Target, protein ninH (possibly one domain of it): MTFSVKTIPDMLVEAYGNQTEVARRLKCSRGTVRKYVDDKDGKMHAIVNDVLMVHRGWSERDALLRKN
Starting design, a nanobody, with residues counted straight along the chain: QVQLVETGGGLVQAGGSLRLSCAASGRTGSRYLIAWFRQAPGTEREFVALILLGFYTRYADSVKGRFVISRDNDKNMAYLQMNSLKSEDTAIYYCGAGRVTNTIDTNILKAVQYWGQGTQVTVSS

Here is the predicted structure of the unmutated complex.
């Protein structure tokens, strides 16, 4: 038994660069696809069993609190 | 080639906390999954937790809510924060790493290519 792990760059390769098709498959906006087109290592997102998962990592609020 | 070294093991009272570290050498990054396994005497090596890519995590049911896996890819480090420790958590803890592909076996043991030597965790009552 296996599970699938991909990134949006991986899906763009499969879709021949068609961002609209990737957005359709992930049921998200083209803007979301564009946001992650360079995240080859999945630092901010992952696609697990065809479900897009996003990670905010460092929020704007957290950054403001650390600056004091 | 990837070499892994665990640190942070030791003796701790039940209910206490311990943080394990796994230092990786060689070429690693978010494309390597990092997993913790443990093995008590007379048992098979048991999955504890994994972290994949930058943030995706999974835990064994026996540790969910008590243990937190994390990683710092810039430092080639992974961590296992172990809280609310129980005597059943006593084991040798191993850090493992494997390169991420498009598909991964749900038996994470099969995905691990490199192992550390292990660090002993002993939880006293």
């Amino acid at each position: 038994m296996t599970f699938s792990v991909k990134t949006i760059p991986d899906m763009l390769v499969e879709a021949y660069g068609n961002q609209t098709e990737v957005a359709r498959r992930l049921k998200c906006s083209r803007g979301t696809v564009r946001k992650y087109v360079d995240d080859k290592d999945g630092k901010m997102h992952a696609i697990v069993n065809d479900v897009l998962m996003v990670h905010r990592g460092w929020s704007e609020r957290d950054a403001l609190l650390r600056k004091n | 080639q990837v070499q892994l070294v665990e640190t942070g093991g030791g003796l701790v009272q039940a209910g206490g906390s311990l943080r394990l570290s796994c230092a990786a050498s060689g070429r690693t990054g978010s494309r390597y999954l990092i997993a913790w396994f443990r093995q008590a005497p007379g048992t098979e090596r048991e999955f504890v937790a994994l972290i994949l890519l930058g943030f995706y995590t999974r835990y064994a049911d026996s540790v969910k809510g008590r243990f937190v896996i994390s990683r710092d890819n810039d430092k080639n480090m992974a961590y296992l924060q172990m809280n609310s420790l129980k005597s059943e958590d006593t084991a040798i803890y191993y850090c493992g790493a494997g390169r991420v592909t498009n598909t991964i076996d749900t038996n994470i043991l099969k995905a691990v290519q490199y192992w550390g030597q292990g660090t002993q965790v002993t939880v006293s009552s």

Every structure and every outcome below is a structure prediction model's view of the interface, not a laboratory measurement.

### Round 1: F55R and D105N

The first template, meaning the running best that each round builds on, was the starting design. Two replacements were made in it together. F55, in the CDR2 loop, packed its aromatic ring against the target's H45, A46, V54 and H55. D105, in CDR3, came only lightly near the target's M1, T2 and F3. F55R put a long, positively charged side chain where the ring had been, and D105N removed a negative charge while keeping a similar size.

Predicted affinity decreased, and the template stayed as it was. The model did not settle on a dependable placement for the variant, so no new contacts can be described. Arginine cannot offer the flat, greasy surface of phenylalanine, which may have mattered beside A46 and V54, but the pair was tested together and neither replacement can be singled out.

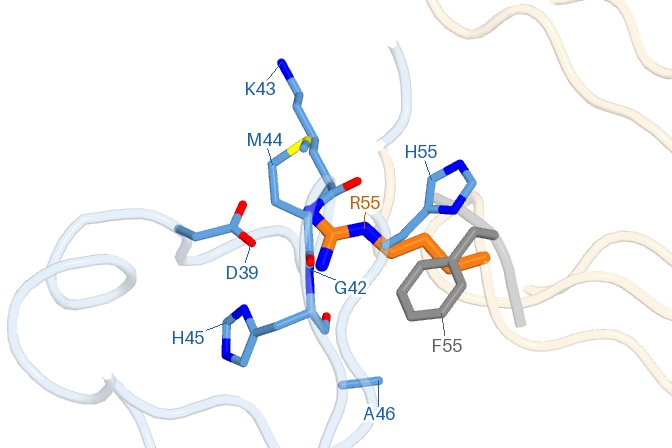
F55R laid onto the earlier design's pose, near target residues H45, A46 and H55, with the old side chain in gray, the new one in orange and the target in blue. Dashes in these pictures mark polar contacts in a single prediction; only those that persist from model to model count as bonds in the text.

### Round 2: N102W and I104K

Both replacements fell in CDR3, where the binder ran alongside the start of the target. N102 made a hydrogen bond, backbone to backbone, with the target's V5. I104 made the same kind of bond with F3 and also packed its side chain on F3 and V5. N102W introduced a large aromatic side chain, and I104K exchanged a greasy side chain for a charged one.

The result was a decrease in predicted affinity, so the template was kept. The variant's pose was too uncertain to read contacts from. A likely contributor is the lysine: its charge is poorly suited to a spot between a phenylalanine and a valine. The share due to N102W remains unknown.

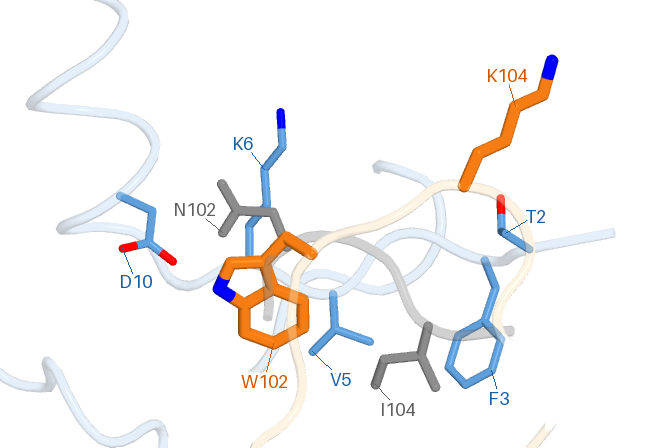
N102W and I104K laid onto the earlier design's pose, near target residues F3, V5 and K6.

### Round 3: T101L, N102V and D105N

Three CDR3 positions changed at once. T101 sat at the edge of contact with the target's V5. N102 held its backbone hydrogen bond with V5, and D105 lay loosely near M1, T2 and F3. T101L and N102V made two polar side chains hydrophobic, while D105N again took away a negative charge.

Predicted affinity decreased by a large margin, and the template did not change. No trustworthy placement came out for the new side chains. The earlier contacts do not explain the size of the drop, since N102's listed bond belonged to its backbone and the other two residues touched little. The three effects cannot be separated.

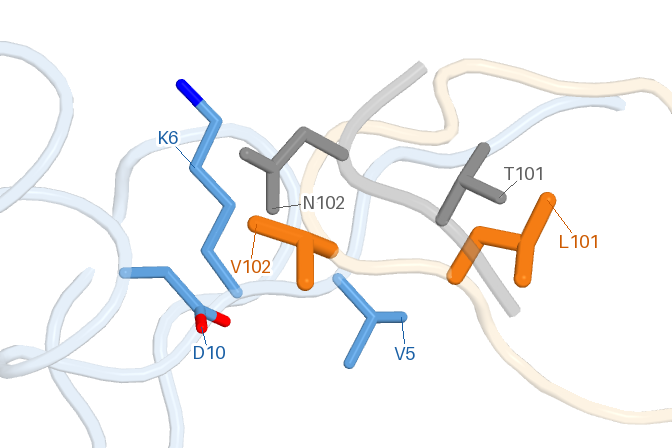
T101L and N102V, near target residues V5, K6 and D10.

### Round 4: T103V and T106M

T103, in CDR3, lay lightly against the target's F3 and S4. T106, a little further along the loop, did more. Its backbone bonded to the backbone of M1, its side chain also hydrogen-bonded to M1's backbone, and it packed on M1 and T2. T103V replaced a hydroxyl with a methyl group. T106M brought in a longer, greasy side chain with no hydroxyl.

With both in place, predicted affinity decreased, and the template carried on unaltered. The modelled pose was again not reliable enough to list contacts. Methionine's side chain cannot supply the hydrogen bond that threonine's made to M1, which probably counted against the variant, though T103V may have played a part.

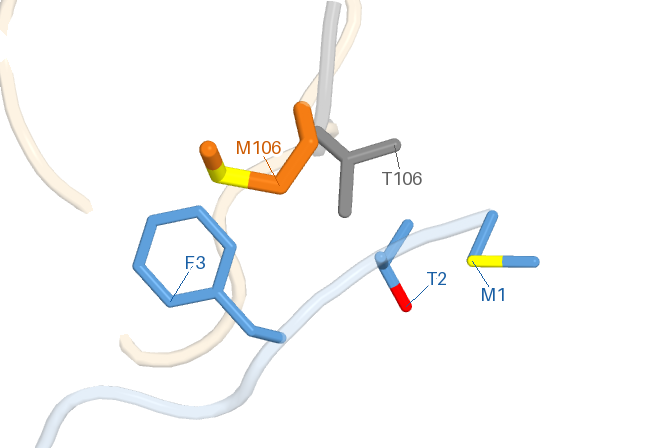
T106M laid onto the earlier design's pose, near target residues M1, T2 and F3.

### Round 5: G54L

This round held a single replacement. G54, in CDR2, made a backbone-to-backbone hydrogen bond with the target's G42. Having no side chain, it offered nothing more to the loop around it. G54L kept the position but added a branched hydrophobic side chain.

Predicted affinity increased, and the variant with L54 became the new template. The backbone bond to G42 was retained, and the leucine now packed on G42 and K43. Elsewhere, the side chain of the binder's R31 gained a hydrogen bond to the backbone of the target's K40. The likely reason is simple: a side chain now covered target surface that glycine had left open.

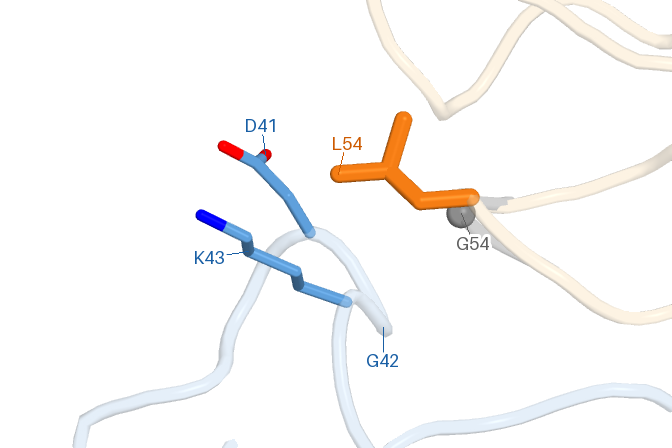
G54L, with the old binder laid onto the new pose, near target residues D41, G42 and K43.

### Round 6: S30D, L53I and Y56F

In the new template, S30 in CDR1 packed on the target's D41 and hydrogen-bonded both to its side chain and to its backbone. L53 in CDR2 was buried among V5, T7, D41, G42 and A46. Y56, also in CDR2, packed on V48 and M53. S30D added a negative charge, L53I moved the branch point of a greasy side chain without changing its size, and Y56F removed a hydroxyl.

Predicted affinity fell sharply, and L54 went forward without these three changes. The variant gave no clear set of contacts. One plausible problem is S30D, which sets an acid beside the target's own acid, D41, where like charges repel. This round alone cannot say how much each replacement cost.

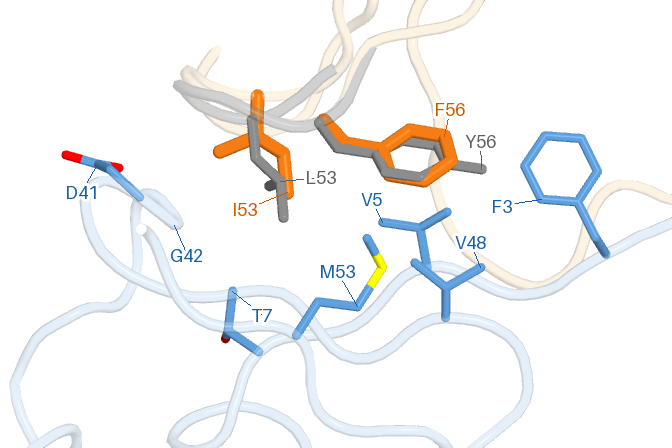
L53I and Y56F laid onto the earlier design's pose, near target residues V5, D41, V48 and M53.

### Round 7: R31Y and I104V

R31, in CDR1, formed a salt bridge with the target's D10, and its side chain hydrogen-bonded to the backbone of K40. I104 still paired with F3 through its backbone and packed on F3 and V5. R31Y swapped a positive charge for a neutral aromatic ring, while I104V trimmed one carbon from a hydrophobic side chain.

The template survived this round too, as predicted affinity decreased strongly. The new side chains had no dependable position. Tyrosine has no positive charge to pair with D10, so loss of the salt bridge is a reasonable suspect, but I104V was present as well and may have added to the drop.

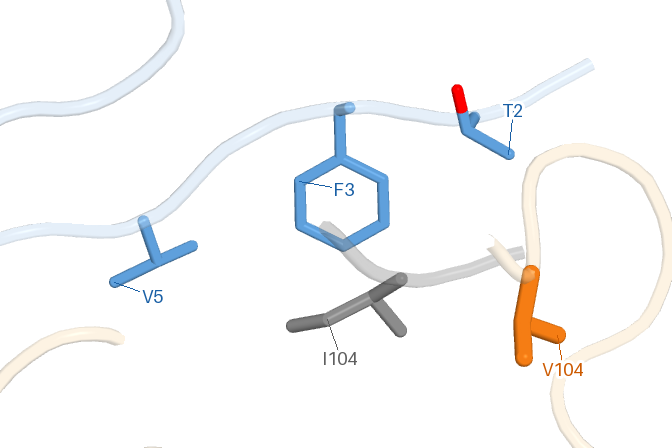
I104V laid onto the earlier design's pose, near target residues T2, F3 and V5.

### Round 8: R31K, R58K and T103N

R31 was again the residue bridging to D10 and reaching the backbone of K40. R58, in CDR2, only brushed the target's F3, and T103 packed on S4. R31K and R58K kept the positive charge on a different side chain, and T103N replaced a small hydroxyl-bearing residue with a somewhat larger amide.

Even with both charges preserved, predicted affinity decreased greatly, and the template was retained. The model was unsure where the altered loops should lie. Lysine has fewer groups than arginine for hydrogen bonding, so it may have been a weaker partner for D10 and K40 together. That remains a guess, because three positions moved at once.

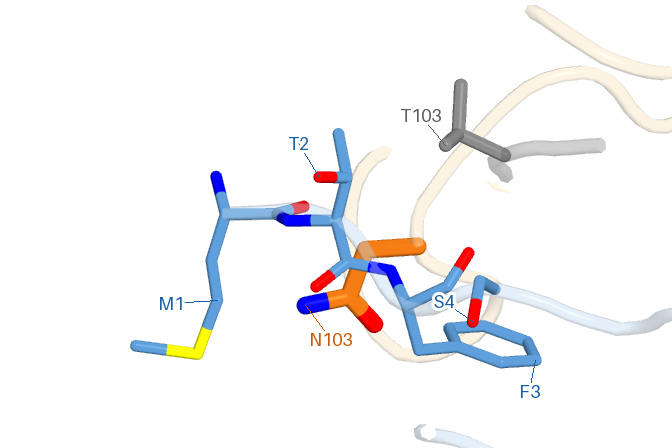
T103N laid onto the earlier design's pose, near target residues F3 and S4.

### Round 9: L53V

L53 was now tested by itself. In the template its side chain packed on V5, T7, D41, G42 and A46, a broad set of target contacts for one residue. L53V stayed hydrophobic but was one carbon shorter.

This small cut brought a large decrease in predicted affinity, and L53 remained in the template. No firm pose emerged for the variant. Because nothing else changed, the loss can be assigned to this replacement. Valine probably cannot fill the space that leucine did.

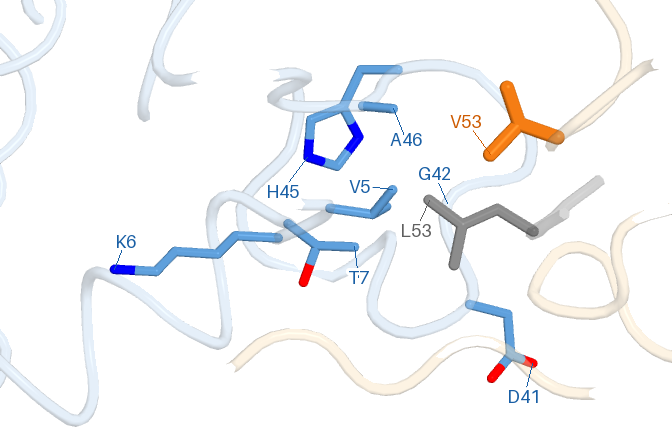
L53V, near target residues V5, T7, D41, G42 and A46.

### Round 10: S30D

Here S30D, one of the three replacements in round 6, stood alone. The serine it replaced packed on the target's D41 and hydrogen-bonded to that residue's side chain and backbone. The aspartate was larger and negatively charged.

Predicted affinity decreased, though not as severely as with the three changes together, and S30 was kept. D30 held no steady contact with the target. L53 lost its packing on T7 and D41, and N102 lost its backbone bond to V5, while L52 gained contact with F3. Repulsion between D30 and D41 is the likely cause, and the losses reached well beyond the altered residue.

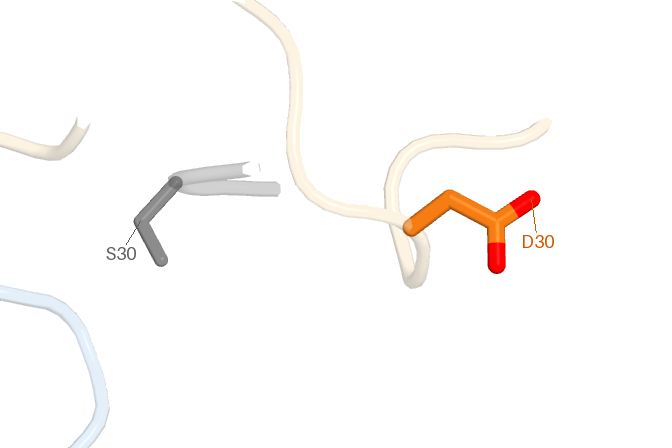
S30D, with the old binder laid onto the new pose and no target residue close enough to be drawn.

### Round 11: L52V and F55R

L52, in CDR2, packed on the target's V5. F55, nearby in the same loop, packed on M44, H45, A46, V54 and H55. L52V shortened one hydrophobic side chain, and F55R returned to the replacement seen in round 1, now with L54 present and D105 untouched.

Predicted affinity increased, and both changes entered the template. V52 still packed on V5. R55 touched only H55, far less than the phenylalanine had, and L54 lost its backbone bond to G42, while R58 gained packing on F3. On balance these contacts do not explain the gain. They do show that F55R is not harmful in every setting, but its effect cannot be separated from that of L52V.

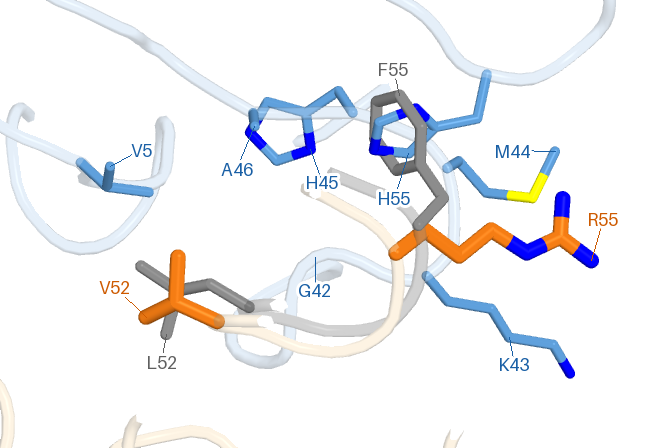
L52V and F55R, near target residues V5, H45, A46 and H55.

### Round 12: S30N, L53Q and R55N

S30 packed on D41 and hydrogen-bonded to it. L53 packed on V5, T7, D41 and G42, and the newly installed R55 rested on H55. S30N was neutral, unlike the aspartate of earlier rounds, but larger than serine. L53Q put a polar amide in a largely greasy position, and R55N gave a shorter side chain with no charge.

Predicted affinity dropped by a wide margin, leaving the template as it stood. The variant's contacts could not be resolved. L53Q is a strong suspect, since a polar side chain is a poor match for V5, but the other two replacements may also have contributed.

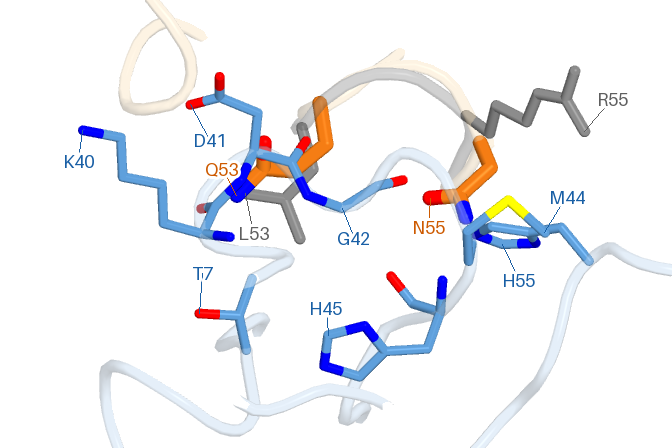
L53Q and R55N laid onto the earlier design's pose, near target residues T7, D41, G42 and H55.

### Round 13: R99K

R99 sits at the beginning of CDR3 and made no steady contact with the target. R99K kept the positive charge and altered only the shape of the side chain.

Predicted affinity was essentially unchanged, and the template kept its arginine. K99 made no steady contact either. A conservative swap at a position away from the interface would be expected to matter little.

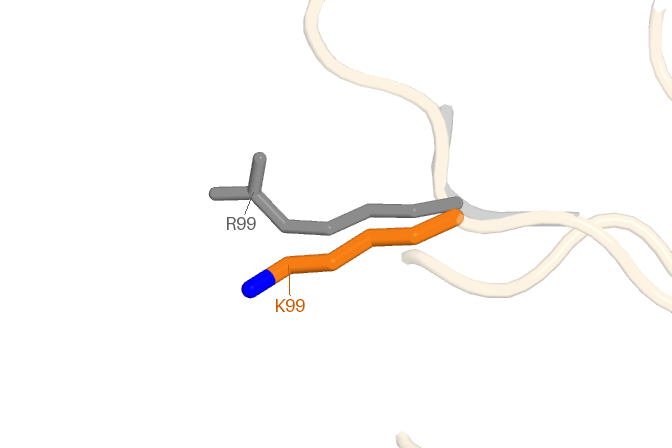
R99K, with the old binder laid onto the new pose and no target residue close enough to be drawn.

### Round 14: V52W, R58F and T103Y

V52 packed on the target's V5, and R58 packed on F3. T103 lay at the fringe of T2, F3 and S4. All three replacements were aromatic: V52W and T103Y were much bulkier than the residues they displaced, and R58F also gave up a positive charge.

Predicted affinity decreased heavily, and none of the three was carried forward. The model reached no settled arrangement. The added bulk may have been hard to fit between the two chains, although the round does not show which position suffered most.

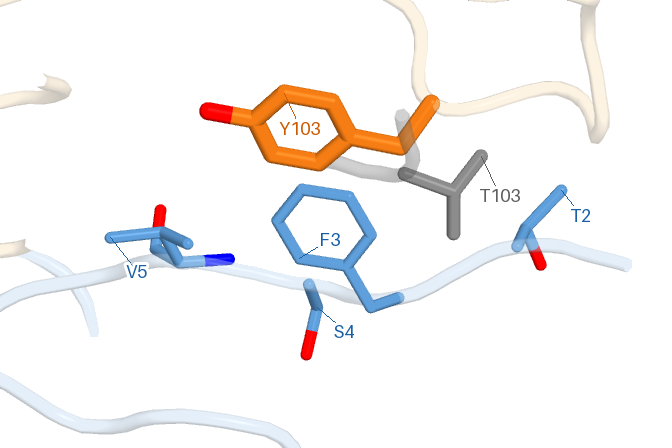
T103Y laid onto the earlier design's pose, near target residues T2, F3 and S4.

### Round 15: L54H and R58Y

L54 now made its backbone hydrogen bond with the target's D41 and packed its side chain on D41 and K43. R58 packed on F3. L54H exchanged a greasy side chain for a more polar ring, and R58Y offered F3 an aromatic partner without arginine's charge.

The outcome was a large decrease in predicted affinity, and L54 and R58 both stayed. No dependable contacts were modelled for either newcomer. Histidine is less hydrophobic than leucine and may have covered the D41 and K43 surface less well, but R58Y could equally have been to blame.

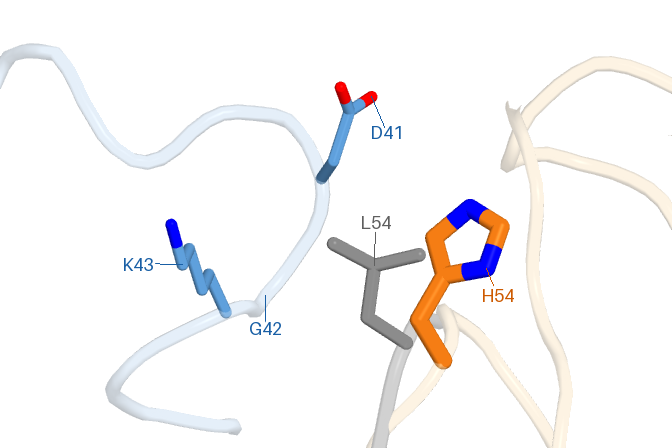
L54H laid onto the earlier design's pose, near target residues D41, G42 and K43.

### Round 16: I104V and D105I

I104 held its backbone bond to F3 and packed on that residue's side chain. D105 hovered near M1, T2 and F3 without firm contact. I104V again removed one carbon, and D105I turned an acidic side chain into a hydrophobic one.

Predicted affinity went down steeply, so the template was unchanged. The variant's position at the interface was left unclear. Valine offers F3 less surface than isoleucine does, which may be part of the reason, but the effect of D105I is mixed in with it.

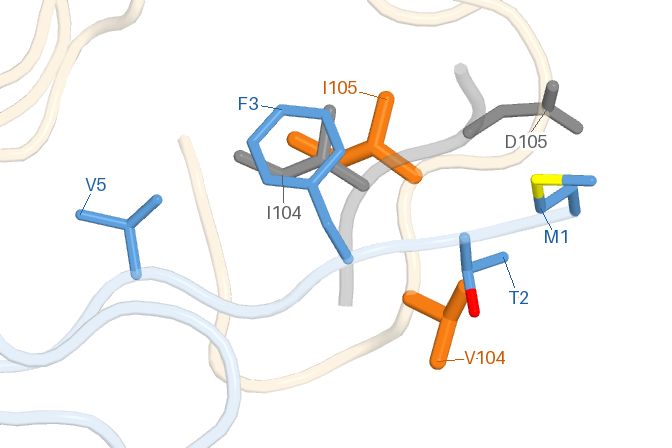
I104V and D105I laid onto the earlier design's pose, near target residues M1, T2, F3 and V5.

### Round 17: D105N, L109R and A111E

D105 was still only grazing M1, T2 and F3. L109 and A111, later in CDR3, had no steady contact with the target. D105N removed a negative charge, L109R replaced a hydrophobic side chain with a positive one, and A111E added a negative charge.

Predicted affinity increased by a large margin, and all three replacements joined the template. N105 stayed as loosely placed as D105 had been, and neither R109 nor E111 touched the target steadily. The one gain was T103 packing on T2. That seems too little to explain so large a change. The replacements may have acted on the CDR3 loop itself, but the contacts do not show this, and no single one can take the credit.

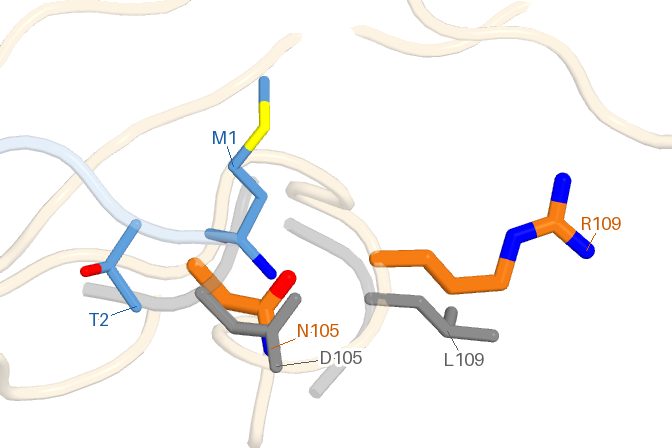
D105N and L109R, near target residues M1 and T2.

### What this target favors

The best design overall was the one from round 17, which carries L52V, G54L, F55R, D105N, L109R and A111E. Its predicted affinity was far above that of the starting design, and its interface was modelled with moderate confidence.

Final design: QVQLVETGGGLVQAGGSLRLSCAASGRTGSRYLIAWFRQAPGTEREFVALIVLLRYTRYADSVKGRFVISRDNDKNMAYLQMNSLKSEDTAIYYCGAGRVTNTINTNIRKEVQYWGQGTQVTVSS

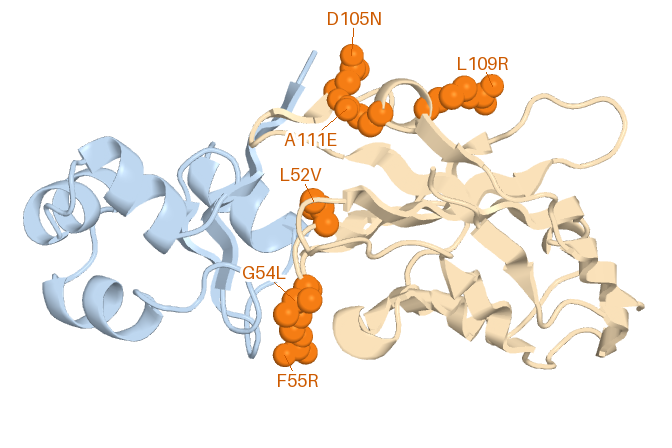
The whole final complex, with the target in pale blue, the binder in pale orange and the side chains that differ from the start as orange spheres.

The predictions favor a binder that lines CDR3 up along the target's first residues. There, N102, I104 and T106 make backbone hydrogen bonds to V5, F3 and M1. Position 104 appears to want a full-sized hydrophobic side chain, as lysine and valine both appeared only in rounds that lost ground. Threonine suits position 106, where its side chain also bonds to M1. No replacement tried at 102 or 103 helped, though none was tested alone.

CDR2 supplies the greasy center. Leucine at 53 is the clearest requirement, because even valine, tested by itself, cost a great deal. Leucine at 54 is also well supported, having improved on glycine alone. Valine works at 52 and arginine at 55 in the final setting, but they arrived together. Arginine at 58 packs on F3, and lysine, phenylalanine and tyrosine there all came in losing combinations.

In CDR1, a small, uncharged serine at 30 suits the target's D41, and an acid there should be avoided. Arginine at 31 pairs with D10, and both replacements tried there coincided with large losses, always alongside other changes.

Two cautions remain. D105N appeared in two rounds that fell and one that rose, so its value seems to depend on its companions. And the largest gain came from changes with almost no visible new contact, a reminder that a list of contacts does not capture everything the prediction responds to.